# Nanobody substitutions against an HxlR family regulator

The target is an HxlR family transcriptional regulator from Eubacteriales.

Target sequence: MIHIEQETYDCPVEALANLLGKKWIATIICTIKNEKKRFGELEKELDGCTRKMLTQQLDLLMKQEIVLNQKEVNGNSIESHYYLSEKGLTLLPLVEEMIAWGSNNLKCDKSGRY

Starting nanobody sequence: EVQLVESGGGVVQPGGSLRLSCAASGFTFSNYNMYWYRQAAGIERELIASINQVGLANYVDSVKGRFTISRDNSENTMYLQMNSLRAEDTGLYYCAKDLKPLGAVEDDEELDLYWGQGTLVTVSS

The predicted pose of the binder on its target:
Amino acid sequence: MIHIEQETYDCPVEALANLLGKKWIATIICTIKNEKKRFGELEKELDGCTRKMLTQQLDLLMKQEIVLNQKEVNGNSIESHYYLSEKGLTLLPLVEEMIAWGSNNLKCDKSGRY
Amino acid sequence: EVQLVESGGGVVQPGGSLRLSCAASGFTFSNYNMYWYRQAAGIERELIASINQVGLANYVDSVKGRFTISRDNSENTMYLQMNSLRAEDTGLYYCAKDLKPLGAVEDDEELDLYWGQGTLVTVSS
Repeated sequence: MIHIEQETYDCPVEALANLLGKKWIATIICTIKNEKKRFGELEKELDGCTRKMLTQQLDLLMKQEIVLNQKEVNGNSIESHYYLSEKGLTLLPLVEEMIAWGSNNLKCDKSGRY
Repeated sequence: EVQLVESGGGVVQPGGSLRLSCAASGFTFSNYNMYWYRQAAGIERELIASINQVGLANYVDSVKGRFTISRDNSENTMYLQMNSLRAEDTGLYYCAKDLKPLGAVEDDEELDLYWGQGTLVTVSS
């Protein structure tokens, strides 16, 4: 179940770049950081990310063991809180460095697209 | 075939301890959140503890500090260490697993669970 991707890669950099290049993936990682977030909190912080897209990308991150789910018991209800795994926390600074490098070295168009 | 077999129940005095086990088979144990529920006579089952695939646990307030849930993914077994037992802890204790493996869920969803048969814990003098 960890390998849901239909694609395989020979190069670790290519594999990581393809994961991080999927829409919202890097943003979700940076939004969670060292915190625990409920689905609704992530949805609110990710302006323009639909619930369907958030579910899909969280599923992918969870299957890669980058994001984990903690079930918190609150009376008769159960709350899911998403947080970065130990692996995810080691990935976070790499994503931040990729953002910094891209901002400094790649051209974007007038709309801010790269 | 999925099986969850609880064991370790018994009769114990107030203030005593018990360790429950849940032996799992028929699925990839390490890919599932696991739960302990209990049911006292005349009451609906209540969730008392949860544990995710990496061992991060959560508890209801009534057992927090007294009960410890744990899992051994290499042995496909979940445990509940119950200390400082009280009369109100008497009941049938169930192991449960999510029906679905890894996946994101929206807030406030009901769990779809597979249940074991239960093991009886009686706290009485």

All structures and effects on binding described here are computational predictions, not measurements.

## Trial 1: N58→G and E109→F

Should N58→G with E109→F be avoided?

Prediction: Yes, binding is expected to drop, so the starting design remains the baseline.

In the binder's CDR2 loop, N58 rests against target E72 and hydrogen-bonds to the backbone of target V73, while E109 in CDR3 only grazes target I78. The variant cannot be placed reliably on the target. Glycine has no side chain to make that bond, a plausible cost, but either substitution could be responsible.

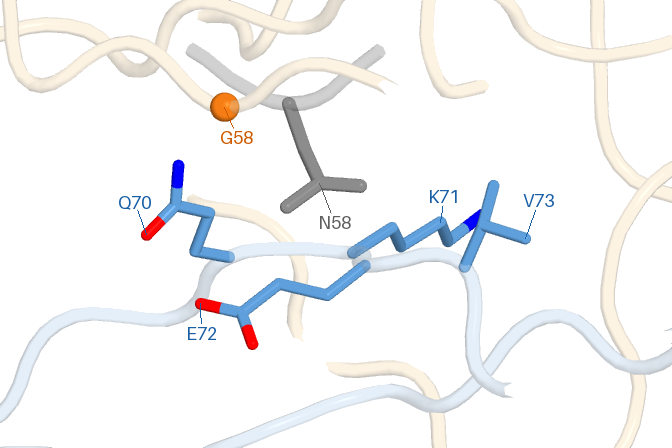
N58→G near target E72 and V73, with the old side chain gray, the new residue orange and target residues blue. Dashes in these pictures mark polar contacts in a single prediction; the text counts only contacts that most of the models share.

## Trial 2: N58→I

Does the N58→I variant bind less well than the baseline?

Prediction: Yes, its modelled binding is weaker, and the baseline stays.

No dependable bound structure emerges. Isoleucine is branched and nonpolar and cannot replace asparagine's hydrogen bond to the target V73 backbone, which suggests that hydrophobic bulk is a poor substitute here.

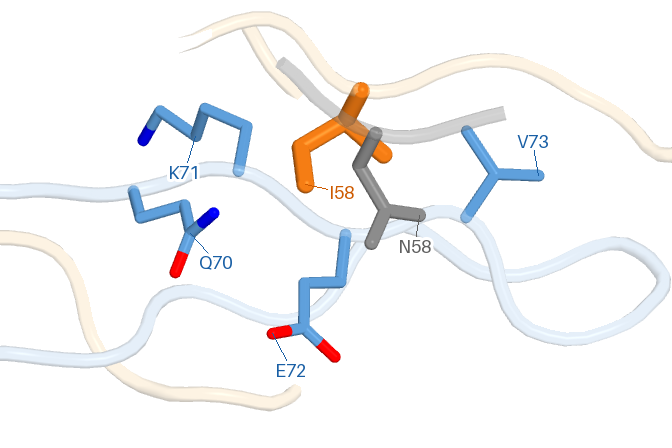
N58→I beside target Q70, K71, E72 and V73.

## Trial 3: N58→G and E106→S

Would N58→G with E106→S tighten or loosen the grip on the target?

Prediction: They are expected to loosen it, and neither is kept.

Besides losing the asparagine, the binder gives up CDR3's E106, which lies against target F39 and forms a salt bridge with target R51. The new arrangement is uncertain, and the two losses cannot be separated.

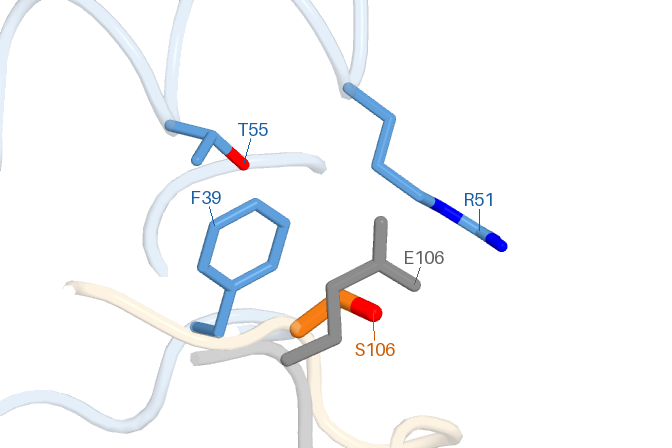
E106→S with target F39, R51 and T55.

## Trial 4: N58→S

How does the N58→S variant compare with the baseline in affinity?

Prediction: It outperforms the baseline in computed affinity and takes its place.

Serine preserves both the contact with target E72 and the hydrogen bond to the target V73 backbone. The backbone of binder A57 gains a bond to target Q70, although binder D108 loses its salt bridge to target R38. A smaller polar side chain may let CDR2 settle better along this target strand.

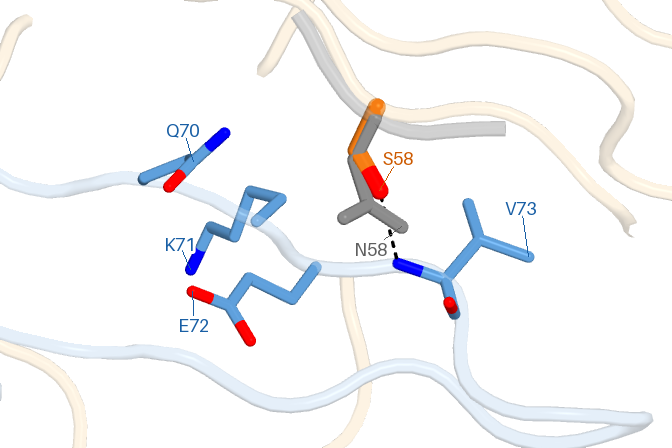
N58→S alongside target Q70, K71, E72 and V73.

## Trial 5: A104→Y and E106→M

Is A104→Y with E106→M a downgrade?

Prediction: No, it is essentially a lateral move in predicted binding, and is not adopted.

In CDR3, A104 nestles against target T55, L58 and Y82, its backbone bonding to target D59; tyrosine merely brushes target M62. Binder E106 contacts target F39 and R51, whereas methionine skims target K71 and Y82. Binder D107 also loses its bonds to the target backbone. The contacts do not explain why these losses cost so little.

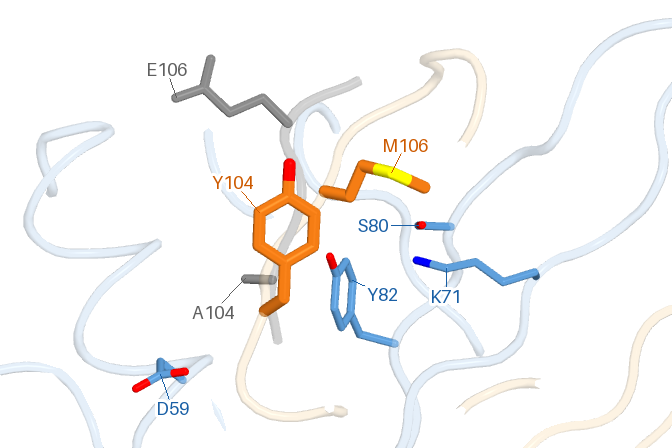
A104→Y and E106→M near target D59, K71, S80 and Y82, with the old binder laid onto the new pose.

## Trial 6: N52→R, L56→I and V105→I

Do N52→R, L56→I and V105→I make a better binder?

Prediction: No, the computed result is far worse, and the baseline stands.

In CDR2, N52 hydrogen-bonds to target Y83 and the target N69 backbone, and L56 leans on target Q70 and Y83. In CDR3, the V105 backbone bonds to target Y82. The variant has no reliable placement. Arginine may be too long for asparagine's role, though this trial does not isolate it.

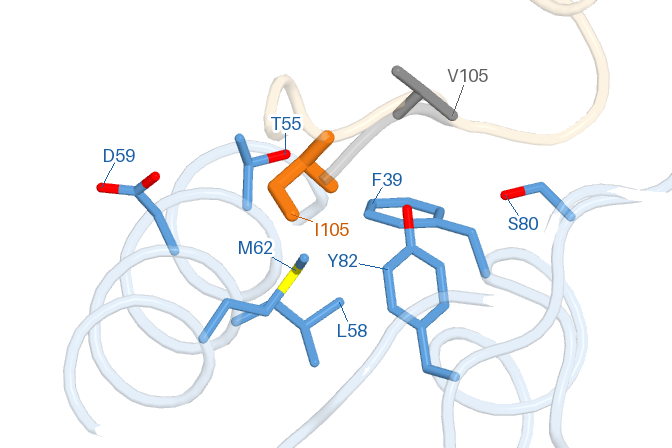
V105→I with nearby target residues, including L58, S80 and Y82.

## Trial 7: Q53→R

Should Q53→R be avoided?

Prediction: No, it boosts predicted binding and joins the baseline.

Q53 in CDR2 simply rests on target L68. Arginine forms a salt bridge with target E65 and a hydrogen bond to the target M62 backbone, while binder N33 gains a bond to target N69. Its length and positive charge probably suit the reach to this acidic loop residue.

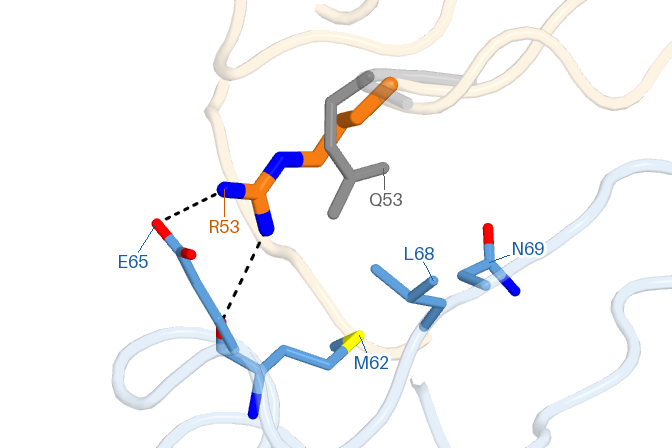
Q53→R among target M62, E65, L68 and N69.

## Trial 8: S50→T and Y59→K

Does the variant with S50→T and Y59→K bind less well than the baseline?

Prediction: No, it is expected to bind better, and both substitutions carry forward.

Both lie in CDR2. Threonine keeps serine's hydrogen bond to the target K71 backbone and adds packing against that residue, though binder L47 loses contact with target V73. Binder position 59 hardly reaches V73 as either tyrosine or lysine, so threonine's extra methyl group is the likelier contributor.

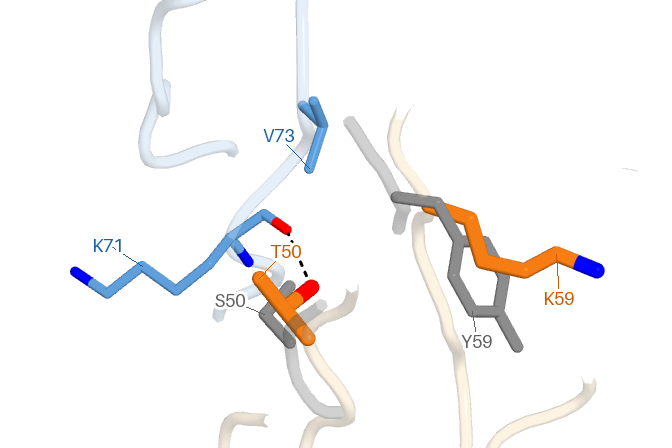
S50→T and Y59→K with target K71 and V73.

## Trial 9: K59→Y

Would K59→Y tighten or loosen the grip?

Prediction: Likely neither; modelled binding is about the same, and the baseline retains K59.

Either side chain only grazes target V73. Binder R53's bond to the target M62 backbone, absent from the baseline model, reappears without evident benefit. This reversal points to T50 as the source of the previous gain.

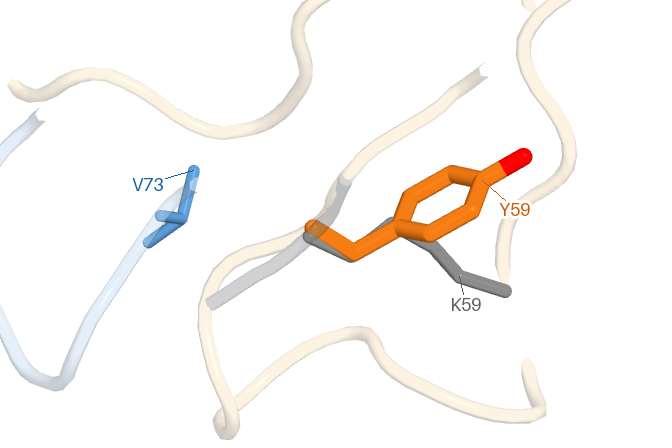
K59→Y next to target V73.

## Trial 10: T50→P, N52→W and V105→Y

How does affinity with T50→P, N52→W and V105→Y compare with the baseline's?

Prediction: Computed affinity falls far short, and none is kept.

The binder shifts on the target. Proline touches target V73 but lacks threonine's bond to the target K71 backbone. Tryptophan trades the bonds to target N69 and Y83 for contact with target K71, V73 and I78. Binder Y105 keeps the backbone bond to target Y82 and also meets K71 and I78. The new contacts apparently cannot make up for CDR2's lost hydrogen bonds, though no single substitution can be blamed.

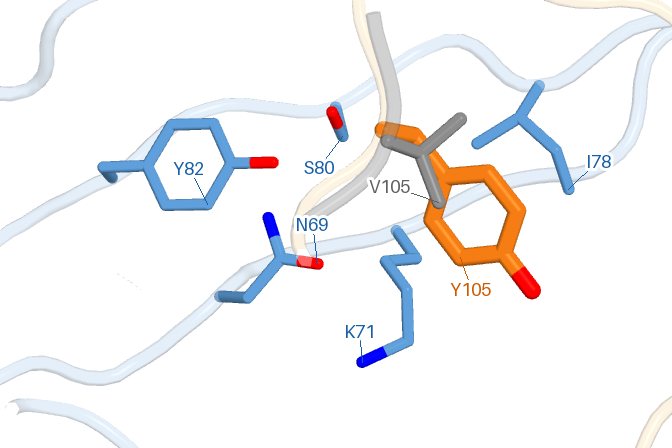
V105→Y amid target N69, K71, I78, S80 and Y82.

## Trial 11: R53→N and L56→K

Should R53→N with L56→K be considered a downgrade?

Prediction: Yes, predicted binding declines, so the baseline is unchanged.

Asparagine loses the salt bridge to target E65 and scarcely reaches target L68. Lysine still lies against target Q70 and Y83, as leucine does. Binder N33 and L111 also lose contacts with target N69 and K71, respectively. The missing charge pair is a plausible cause, but lysine may contribute.

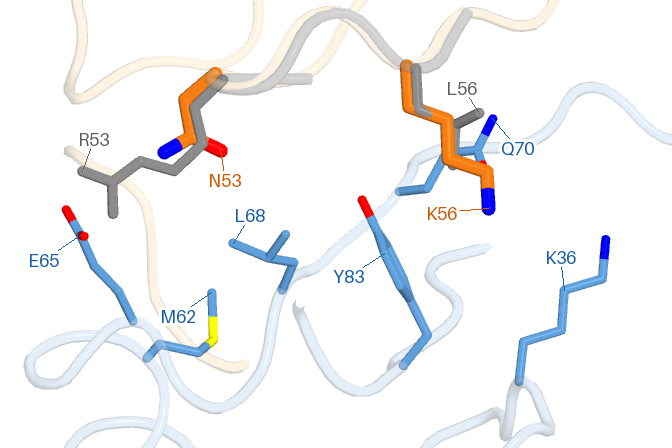
R53→N and L56→K near target E65, L68, Q70 and Y83.

## Trial 12: L111→Q

Does L111→Q make this a better binder?

Prediction: No, expected binding is little different, and leucine stays.

L111 in CDR3 sits against target K71 and I78. Glutamine instead hydrogen-bonds to K71, while binder D107 loses its salt bridge to target R38. The new polar contact may roughly offset the losses.

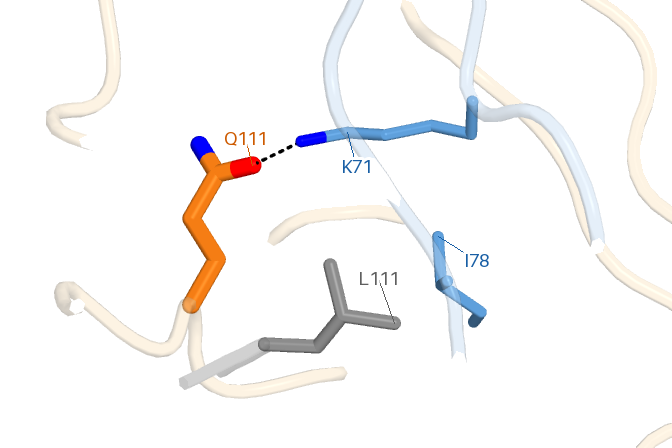
L111→Q with target K71 and I78.

## Trial 13: T50→S

Should T50→S be avoided?

Prediction: Yes, modelled binding drops, so threonine is retained.

Serine still bonds to the target K71 backbone but no longer presses against that residue. New contacts from binder Y35 to target I78 and binder L47 to target V73 do not appear to compensate. This single substitution supports the inference that threonine's methyl group supplies useful packing.

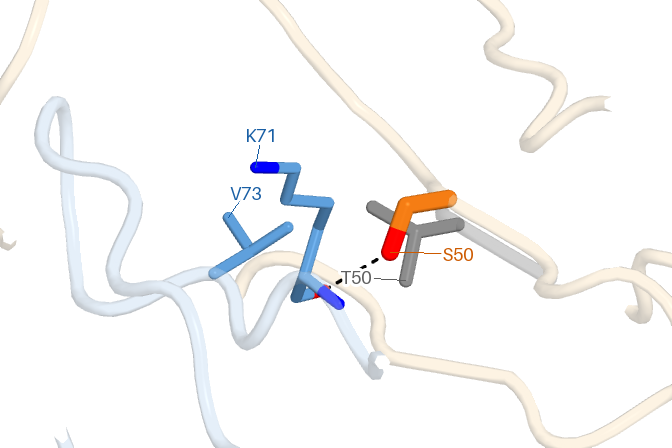
T50→S beside target K71 and V73.

## Trial 14: K59→Y, L102→Y and A104→I

Does the variant with K59→Y, L102→Y and A104→I bind less well than the baseline?

Prediction: No, it is predicted to bind better and becomes the baseline.

In CDR3, L102 only brushes target M62, whereas tyrosine spreads across D59, M62 and K63 of the target helix. Binder I104 meets target L58, D59 and M62, giving up alanine's contacts with target T55 and Y82 and its backbone bond to D59. Elsewhere, binder R53 regains its bond to target M62, while binder A57 and D107 lose contacts with target Q70 and R38, respectively.

Binder Y59 remains marginal to the interface and is neutral alone in trial 9. Broader coverage of the helix by the CDR3 pair therefore probably explains the gain, although their shares are unknown.

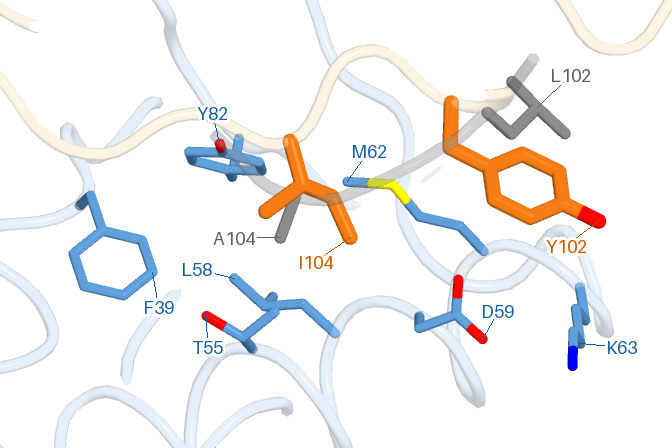
L102→Y and A104→I with target L58, D59, M62 and K63.

## Trial 15: Y35→E

Would Y35→E tighten or loosen the grip?

Prediction: It is expected to loosen it, and tyrosine stays.

Y35 in CDR1 lies against target K71. Glutamate forms a salt bridge with that lysine, as does binder D98, while binder D107 loses its bond to the target F39 backbone. Charge pairing may not repay the lost aromatic packing and the cost of stripping water from charged groups.

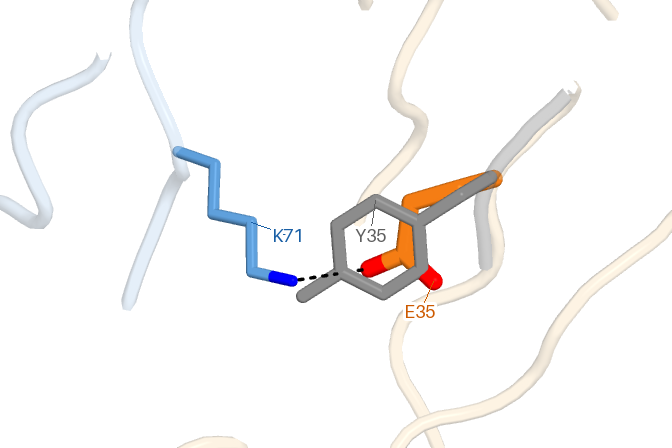
Y35→E next to target K71.

## Trial 16: N52→Q

How does the N52→Q variant compare with the baseline in affinity?

Prediction: It falls far short in predicted affinity and is set aside.

Glutamine offers the same amide on a chain one carbon longer, yet no trustworthy bound arrangement results. The bonds to target Y83 and the target N69 backbone probably depend on asparagine's exact reach. This also fits the large declines in the variants carrying arginine or tryptophan here.

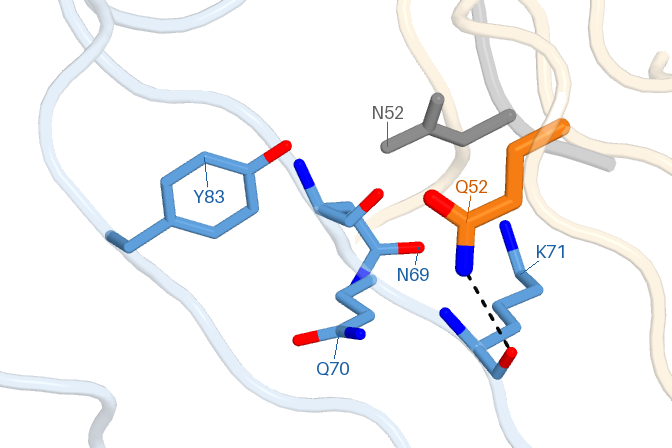
N52→Q among target N69, Q70, K71 and Y83.

## Trial 17: R53→Y, L56→A and L111→E

Is the combination of R53→Y, L56→A and L111→E a downgrade?

Prediction: Yes, a large one in computed binding, and the baseline holds.

Tyrosine touches target E65 and L68 but lacks arginine's salt bridge and its bond to target M62. Alanine bonds through its backbone to target Q70 but loses leucine's packing against target Q70 and Y83. Glutamate exchanges packing on target K71 and I78 for a salt bridge to K71. Binder D107 also loses its bonds to the target backbone. Several losses may add up.

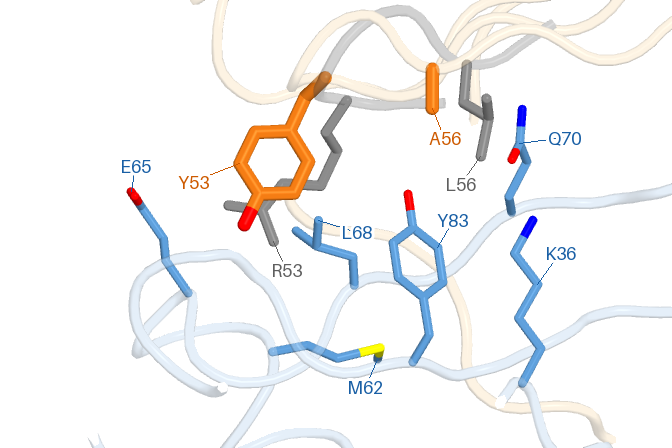
R53→Y and L56→A near target M62, E65, L68, Q70 and Y83.

## What this target wants from a binder

The best design comes from trial 14 and is predicted to bind far better than the start. It carries S50→T, Q53→R, N58→S, L102→Y and A104→I.

Final sequence: EVQLVESGGGVVQPGGSLRLSCAASGFTFSNYNMYWYRQAAGIERELIATINRVGLASYVDSVKGRFTISRDNSENTMYLQMNSLRAEDTGLYYCAKDLKPYGIVEDDEELDLYWGQGTLVTVSS

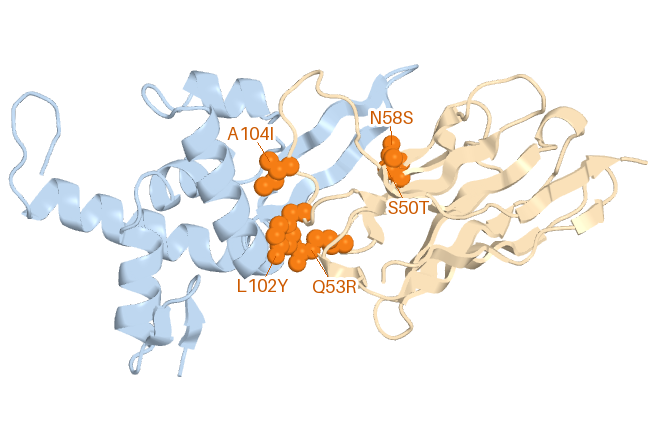
The final complex, with the target pale blue, the binder pale orange and side chains that differ from the start as orange spheres.

The predictions favor compact polar side chains where CDR2 bonds to the target strand's backbone: threonine at binder position 50, serine at 58 and especially asparagine at 52. They also favor binder R53 opposite target E65 and binder Y35 against target K71. Binder L56 covers target Q70 and Y83, though it is never varied alone.

In CDR3, the favored design lays Y102 and I104 together on the target helix, while D107 bonds to the backbone of target F39 and G40. Binder position 59 accepts tyrosine or lysine, and 111 accepts leucine or glutamine.

The predictions argue against larger residues at binder position 52, losing the hydrogen-bonding side chain at 58, removing the positive charge at 53, and trading the aromatic ring at 35 for a salt bridge.